Q: What is the target, and where does the binder sit?

A: It is a bacterial formylmethanofuran dehydrogenase, possibly just one domain of it. The binder, a nanobody, sits on a patch of strands and loops where hydrophobic side chains mix with several acidic ones.

Q: The target sequence is: MEIPDDLQKAIDFHGHLCPGLAIGYRAARGAMQRLGLKRAYDEELVCVVENKSCSVDAVQYLSGCTFGKGNLIFQDYGKQVFTFALRRRPESALRVSLKAGAIDAPHDGEHPAERRQRVLETLLSSALEELFYIEEVDFEMPEEAQIEPSIPCKNCGEPTMQSRLVSREGCLLCIPCSHGWQPPSR

The starting nanobody is: QVQLVESGGGLVQAGDSLRLACAASGITFGINYMGWFRQAPGKEREYIARIGRSGRNIYYADSVKGRYTISRDNAKNTAYLQMNSLKPEDTANYYCAALESYVVRKTGERFDYWGQGTQVTVSS

Modelled complex:
Amino acid sequence: MEIPDDLQKAIDFHGHLCPGLAIGYRAARGAMQRLGLKRAYDEELVCVVENKSCSVDAVQYLSGCTFGKGNLIFQDYGKQVFTFALRRRPESALRVSLKAGAIDAPHDGEHPAERRQRVLETLLSSALEELFYIEEVDFEMPEEAQIEPSIPCKNCGEPTMQSRLVSREGCLLCIPCSHGWQPPSR
Amino acid sequence: QVQLVESGGGLVQAGDSLRLACAASGITFGINYMGWFRQAPGKEREYIARIGRSGRNIYYADSVKGRYTISRDNAKNTAYLQMNSLKPEDTANYYCAALESYVVRKTGERFDYWGQGTQVTVSS
């Protein structure tokens, strides 16, 4: 099977090809095509992921929704479910959910390597609708990140976003220091 | 875990106004939707209002539209239901509900957490 250029780049980003990466690749590519998005990044896109497995790396790479940009949101439900929403059209978000039957159980006598190859071929070649439930949903769009100053923690001196400081006995502390963390001397 | 506590219920006369509040605590992921339901004795629970975190995605049931206003204060993690022009038919136990998910199905009312309820009684 020939590896598409975009899949190869996701493999390079993640470090190897695995069933989880293939799931995330198909989900993200399928959703972006249905939303009319090109591979060029679109800062107006937000994605909610419901797990933190290999599939999320493919979602980040293909969609441009990343933890650092703040447009990848994690809600730990442990599910291979990915919801893609445009900030300008939150009422037309797409929820992409892996079907229970998308990955078969091991066959009797099947070697683990043979199963892995068969699963990968299924994930990469099946019709998208055979792999996922795809549903249009409403989406509560989060506010974009606000610029805020950092203030040194009174105990460790480390710059800390003002919204993340805790007041304890009249001192502004970072959360670790408020729980007793002691920085290295000097 | 999220806990919801309603307040502001009571006995009022028809035509009066009443304001309910629902305070949320124990929040893990943030509360994306807060809603209000009501249930009169012997009747099914009725979904009457919802508000998203942004103040958008507001819903009202036809039975209360124009008379009830939902709002929220995110700094206090509190939702409010302003009920005007109350009728005896509005008599019910009012429940607050909350949803941490960013996703709401277009055809359903799904909430993860529920309060204990506060009684509203409207006499003629």
């Amino acid at each position: 099977m020939e590896i598409p250029d975009d899949l190869q780049k996701a493999i390079d980003f993640h470090g190897h090809l695995c069933p989880g990466l293939a799931i995330g690749y198909r989900a993200a590519r399928g959703a972006m095509q249905r939303l009319g998005l090109k591979r060029a990044y679109d800062e107006e896109l937000v994605c909610v992921v419901e797990n933190k497995s290999c599939s999320v790396d493919a979602v980040q790479y293909l969609s441009g929704c990343t933890f650092g940009k703040g447009n990848l949101i994690f809600q730990d439900y442990g599910k291979q479910v990915f919801t893609f929403a445009l900030r300008r059209r939150p009422e037309s978000a797409l929820r992409v959910s892996l079907k229970a039957g998308a990955i078969d159980a091991p066959h009797d006598g099947e070697h683990p390597a043979e199963r892995r190859q068969r699963v990968l071929e299924t994930l990469l070649s099946s019709a998208l609708e055979e792999l996922f439930y795809i549903e249009e949903v409403d989406f509560e769009m989060p506010e974009e990140a606000q610029i805020e100053p950092s203030i040194p923690c009174k105990n460790c001196g480390e710059p800390t976003m003002q919204s993340r400081l805790v007041s304890r006995e009249g001192c502004l502390l970072c959360i670790p220091c408020s729980h007793g963390w002691q920085p290295p001397s000097r | 875990q999220v806990q919801l506590v309603e307040s502001g219920g009571g006995l009022v006369q028809a035509g009066d106004s009443l304001r309910l509040a629902c305070a949320a605590s124990g929040i893990t992921f943030g509360i994306n939707y807060m809603g209000w339901f009501r249930q009169a004795p012997g009747k099914e629970r009725e979904y009457i209002a919802r508000i998203g975190r942004s103040g958008r995605n507001i819903y009202y049931a036809d039975s209360v539209k124009g008379r009830y206003t939902i709002s929220r204060d995110n700094a206090k993690n509190t939702a409010y239901l302003q009920m005007n022009s109350l009728k005896p038919e509005d008599t019910a136990n009012y429940y607050c509900a909350a949803l941490e998910s960013y996703v709401v199905r277009k055809t359903g009312e799904r909430f993860d957490y529920w309060g204990q309820g506060t009684q509203v009684t409207v006499s003629s």

What kind of evidence do we have?

A: All structures and binding effects here are computed, not measured. Each candidate is built on, and compared with, the best so far, the working design; only improvements carry forward. Edits are always to the nanobody, numbered sequentially rather than by an antibody scheme.

Q: What's the predicted binding outcome of Val103Trp, in CDR3?

A: A large improvement, so this becomes the working design. Valine lies against the target's Thr83 and Val137; tryptophan keeps Val137 and trades Thr83 for Arg95. Its broad ring plausibly covers more surface and suits a neighbouring arginine. The binder's Phe29 also settles against the target's Gln75 and Tyr77.

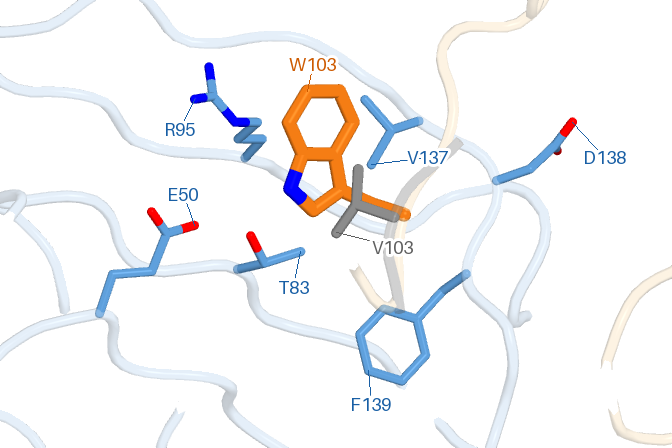
Val103Trp near the target's Thr83, Arg95 and Val137, with the old side chain gray, the new one orange and target residues blue. Here and below, any dashes link polar atoms that lie close in one sampled model; the text counts only contacts that most of the models share.

Q: Does Arg105Thr, also in CDR3, represent an improvement?

A: No, a large predicted regression. Arginine forms a salt bridge with the target's Glu135, while short, neutral threonine only grazes it. The bridge seems to outweigh any repulsion between this arginine and the target's nearby Arg95.

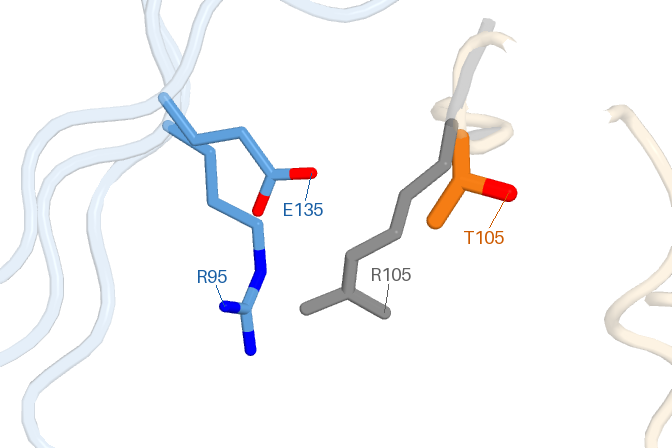
Arg105Thr beside the target's Arg95 and Glu135.

Q: What happens if we go with Tyr102Arg and Lys106Tyr together in CDR3?

A: Predicted binding gets much weaker, and the nanobody can no longer be placed reliably. In the working design, Tyr102 nestles among the target's Val48, Ile73, Gln75, Phe139 and Pro142, while Lys106 forms a salt bridge with its Asp138 and a hydrogen bond to its Glu91 backbone. The pair puts a charge in a largely hydrophobic spot and removes a well-matched one; either could be responsible.

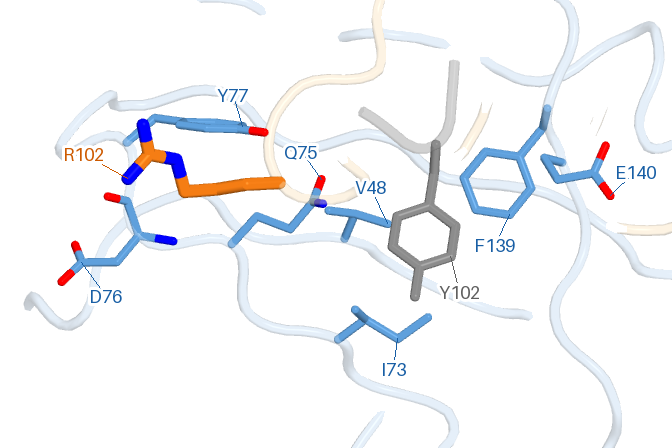
Tyr102Arg, laid onto the earlier design's pose, near the target's Val48, Ile73, Gln75 and Phe139.

Q: If Asn57Lys were adopted in CDR2, would it be worth keeping?

A: No, modelled binding declines sharply. Asparagine hydrogen-bonds to the target's Glu140, whereas lysine bonds to the backbone of its Phe139. Despite the acids nearby, no salt bridge appears. The longer side chain may fit poorly, though the contacts hardly explain so large a drop.

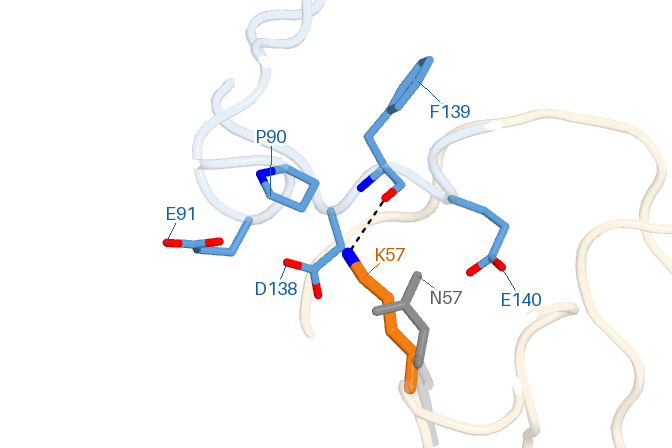
Asn57Lys near the target's Asp138, Phe139 and Glu140.

Q: True or false: Ser54Tyr, in CDR2, strengthens binding.

A: False; predicted binding is essentially unchanged, and serine stays. Both residues bond to the target's Glu140 through their backbone. Tyrosine gives up serine's side-chain hydrogen bond but rests along the target's Glu140, Met141 and Pro142, and the binder's Arg56 gains a bond to the Met141 backbone. Gains and losses apparently cancel.

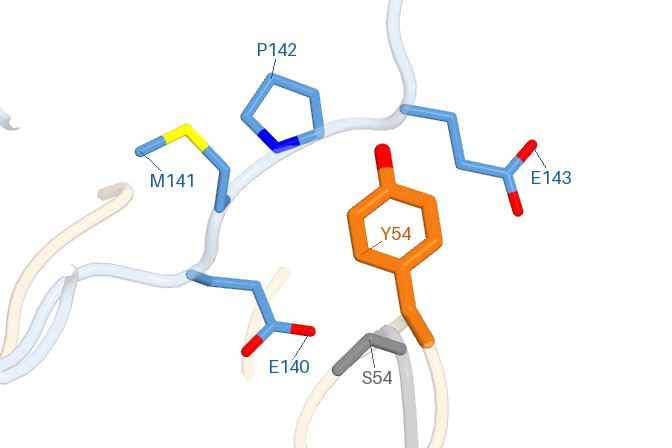
Ser54Tyr beside the target's Glu140, Met141 and Pro142.

Q: Is the binder worse than the working design after Tyr102Asp?

A: Yes, it is predicted to bind far worse, with no dependable placement. Tyrosine fills the space by the target's Val48, Ile73 and Phe139 while its backbone pairs with that of the target's Glu140. Aspartate is probably too small and too costly to bury there, and brings negative charge to an already acidic site.

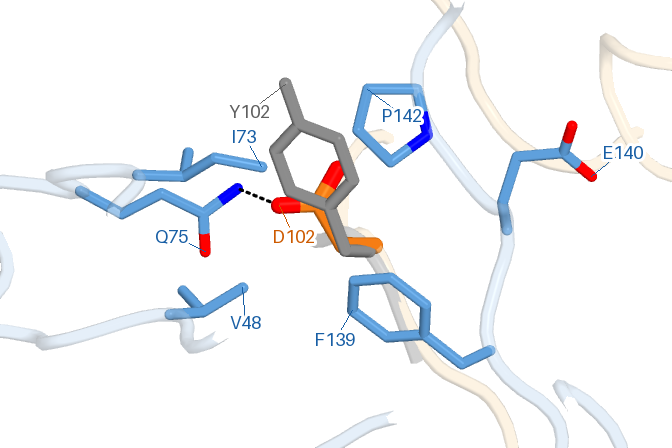
Tyr102Asp among the target's Val48, Ile73, Phe139 and Pro142.

Q: What's the outcome of Tyr33Glu in CDR1 combined with Glu100Asp in CDR3?

A: A large predicted reduction, leaving the binding position uncertain. Tyr33 normally leans on the target's Glu140 and hydrogen-bonds to its backbone, while Glu100 bonds through its own backbone to the target's Gln75. Placing an acid beside Glu140 is a plausible cause, but the two edits cannot be separated here.

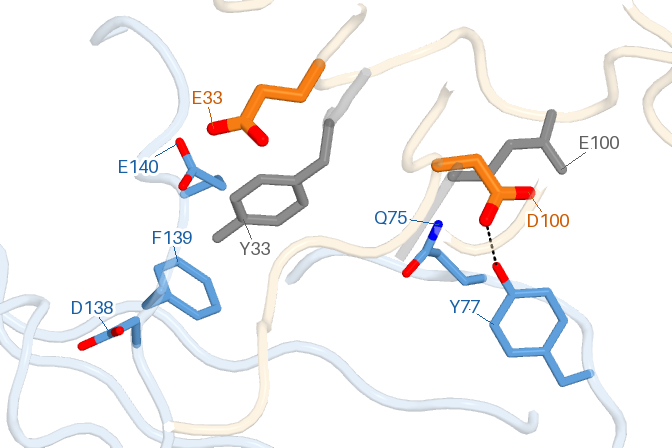
Tyr33Glu and Glu100Asp near the target's Gln75, Tyr77 and Glu140.

Q: Does Asn32Val, in CDR1, improve binding?

A: No, it is a predicted regression. Either side chain touches the target's Glu140. With valine, though, the binder's Arg53 stops resting against Glu140 and its Tyr102 loses the target's Pro142, although Lys106 gains the target's Val137. The branched, nonpolar side chain may unsettle the neighbouring loops.

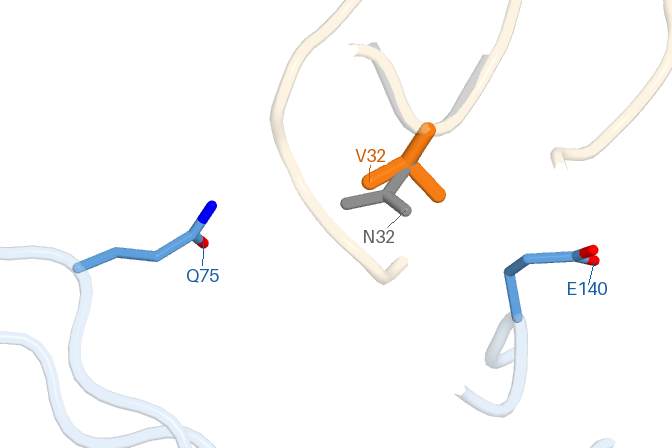
Asn32Val near the target's Gln75 and Glu140.

Q: What happens with Gly30Ser in CDR1 plus Ser101Gln in CDR3?

A: Predicted binding improves, and both edits join the working design. Position 30 has no lasting target contact before or after, and position 101 only brushes the target's Gln75 and Tyr77 either way. The binder's Phe29 even leaves those residues, and its Asn57 loses the bond to the target's Glu140. The contacts don't explain the gain, and neither edit can take sole credit.

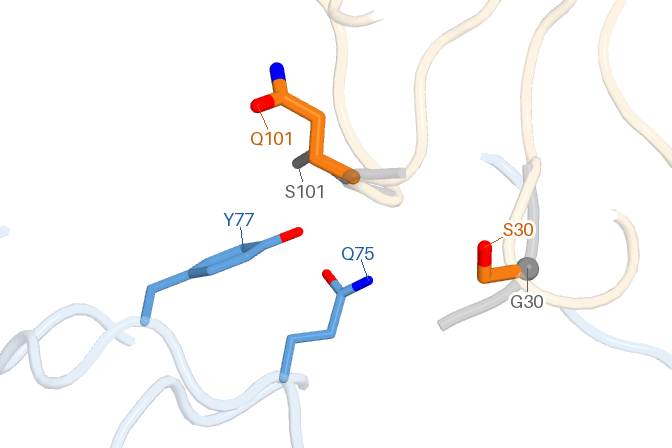
Ser101Gln and Gly30Ser, with the target's Gln75 and Tyr77.

Q: Would Tyr102Lys be worth keeping?

A: No, binding is expected to decline. Lysine still lies against the target's Val48, Ile73 and Phe139 and keeps the backbone pairing with Glu140. It loses close packing with the target's Gln75 and Pro142, though its backbone bonds to Gln75. The binder's Gln101 and Trp103 pick up contacts without making up the difference. Lysine's hydrocarbon stem probably imitates the ring in part, as aspartate cannot.

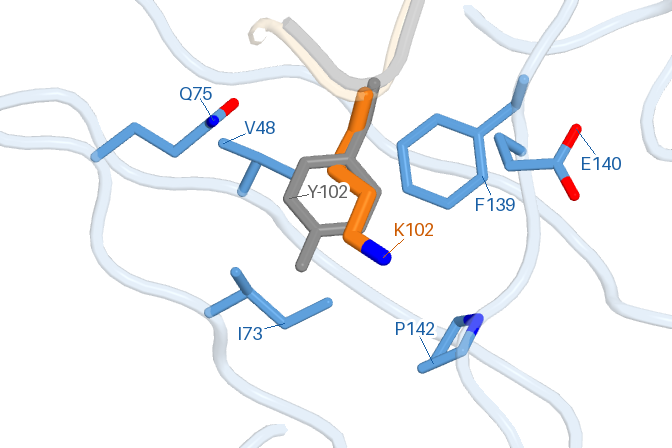
Tyr102Lys among the target's Val48, Ile73, Gln75, Phe139 and Pro142.

Q: True or false: Trp103Ile strengthens binding.

A: False; predicted binding gets much weaker, and no trustworthy arrangement emerges. Tryptophan spans the target's Arg95 and Val137. Isoleucine is hydrophobic too, but compact and branched like the original valine, suggesting that this position favors a broad, flat ring.

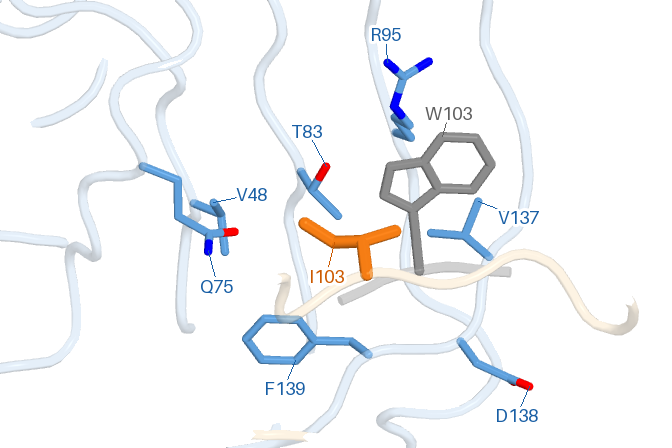
Trp103Ile near the target's Thr83, Arg95 and Val137.

Q: Is the binder worse after Phe29Asp, in CDR1?

A: No, it is predicted to bind better, and the edit enters the working design. Phe29 by now has no persistent contact with the target, and aspartate makes none either. Replacing an unused hydrophobic ring might help the loop's shape, but the contacts offer no explanation.

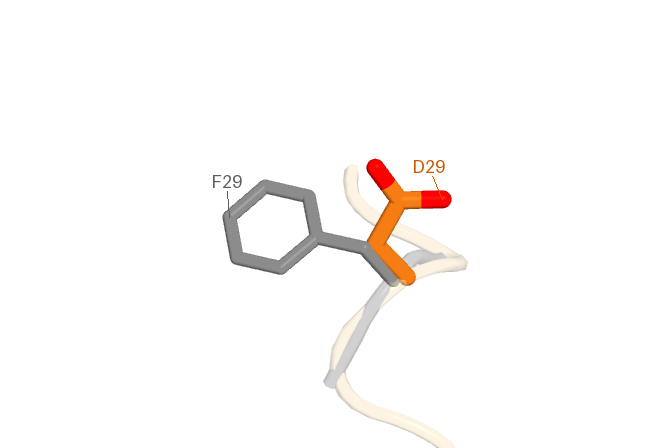
Phe29Asp, with no target residue close enough to be drawn.

Q: What's the outcome of Glu100Leu?

A: No meaningful predicted shift, so glutamate stays. Both residues hydrogen-bond to the target's Gln75 through their backbone, which probably explains why trading an acid for a hydrocarbon matters so little.

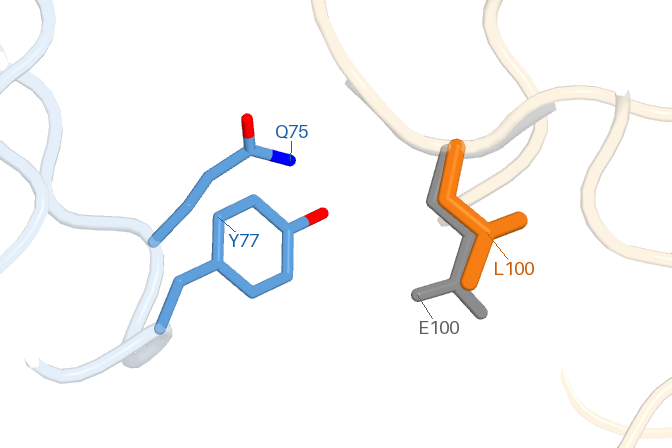
Glu100Leu near the target's Gln75 and Tyr77.

Q: Do Tyr33Phe and Arg105Ile together represent an improvement?

A: No, a predicted regression. Phenylalanine stays against the target's Glu140 but lacks the hydroxyl to bond with its backbone. Isoleucine only skims the target's Glu135 and Val137, forfeiting the salt bridge. Polar contacts also rearrange, with the binder's Arg50 losing its bridge to the target's Asp138. The result fits the earlier loss with Arg105Thr, but the hydroxyl's own worth is unresolved.

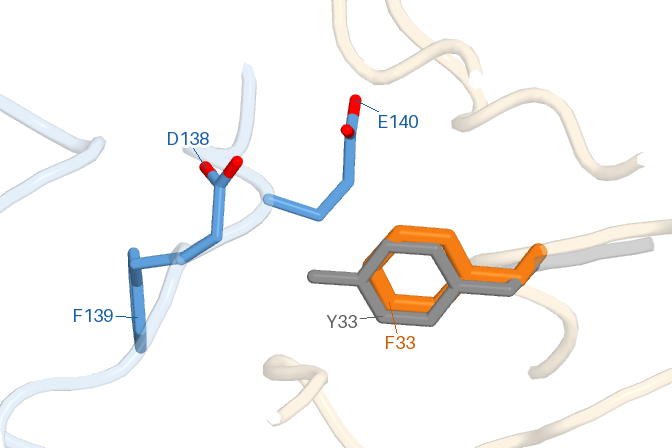
Tyr33Phe beside the target's Asp138, Phe139 and Glu140.

Q: What happens if we go with Gln101Tyr?

A: Modelled binding gets weaker. Glutamine lightly touches the target's Gln75 and Tyr77, while tyrosine presses against Tyr77. Two aromatic rings meeting might look favorable, so the contacts alone don't account for the loss.

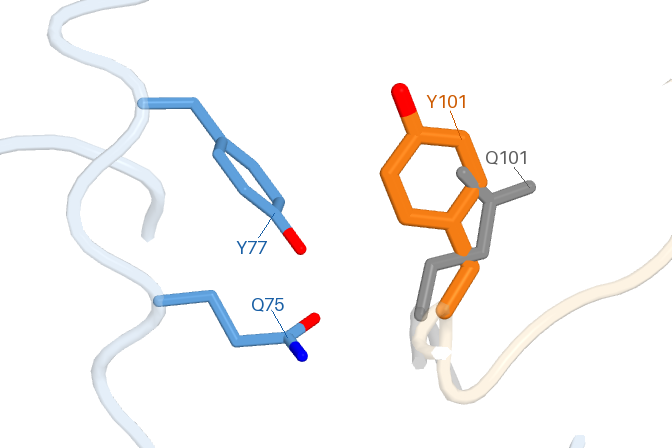
Gln101Tyr beside the target's Gln75 and Tyr77.

Q: Would Gln101Val be worth adopting?

A: No, predicted binding declines with it too. Valine also replaces glutamine's light touch with firmer contact on the target's Tyr77. Since a small and a large hydrophobic residue both do worse, this spot may prefer a flexible polar side chain.

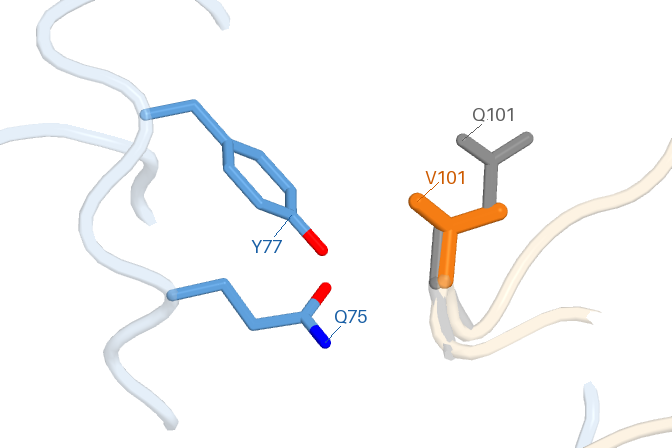
Gln101Val beside the target's Gln75 and Tyr77.

Q: True or false: Arg50His, in CDR2, strengthens binding.

A: False; predicted binding gets weaker. Arginine forms a salt bridge with the target's Asp138, whereas histidine, shorter and mostly neutral, holds no stable contact. The binder's Lys106 also loses its links to the target's Asp138 and Glu91. New hydrogen bonds from the binder's Tyr33, Asn57 and Tyr59 apparently cannot replace the charge pairing.

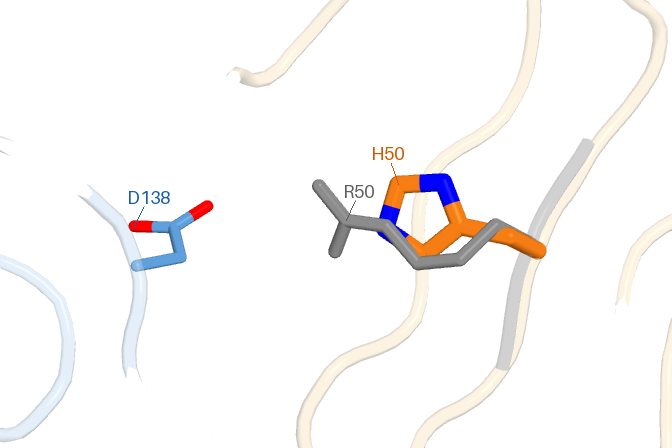
Arg50His near the target's Asp138.

Q: Which design is best overall?

A: The one carrying Val103Trp, Gly30Ser, Ser101Gln and Phe29Asp. It is predicted to bind far better than the start, with a confidently modelled interface.

Its sequence is: QVQLVESGGGLVQAGDSLRLACAASGITDSINYMGWFRQAPGKEREYIARIGRSGRNIYYADSVKGRYTISRDNAKNTAYLQMNSLKPEDTANYYCAALEQYWVRKTGERFDYWGQGTQVTVSS

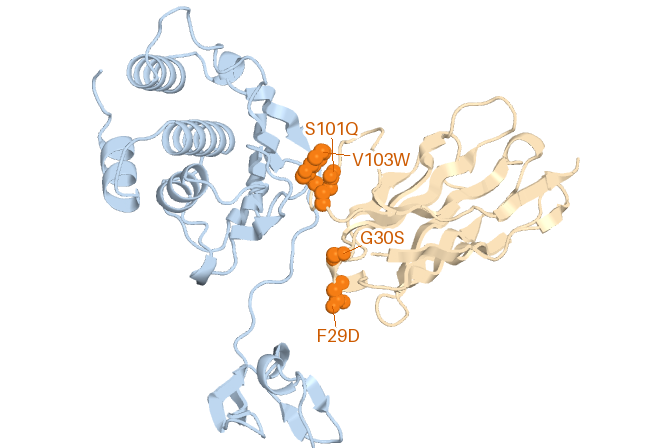
The final complex, with the target pale blue, the binder pale orange and side chains that differ from the start as orange spheres.

Q: What does this target want from a binder?

A: The predictions favor two aromatic anchors in CDR3: Tyr102 among the target's Val48, Ile73, Phe139 and Pro142, and Trp103 across its Arg95 and Val137. Beside them, the backbones of the binder's Tyr102 and Val104 pair with those of the target's Glu140 and Asp138.

They also favor long, positive side chains facing specific acids: the binder's Arg105 toward Glu135, and its Arg50 and Lys106 toward Asp138. The binder's Asn32, Tyr33, Arg53 and Ser54 gather around the target's Glu140, and its Asn57 bonds to the target's Phe139 backbone. Binder positions 54 and 100 tolerate the swaps tried, glutamine suits 101, and aspartate is preferred at 29 without touching the target.

They disfavor charge at 102, a smaller aliphatic residue at 103, loss of the arginines at 50 or 105, valine at 32, and tyrosine or valine at 101. Lysine at 57 also fares badly in the models, so even this acidic site does not reward positive charge everywhere.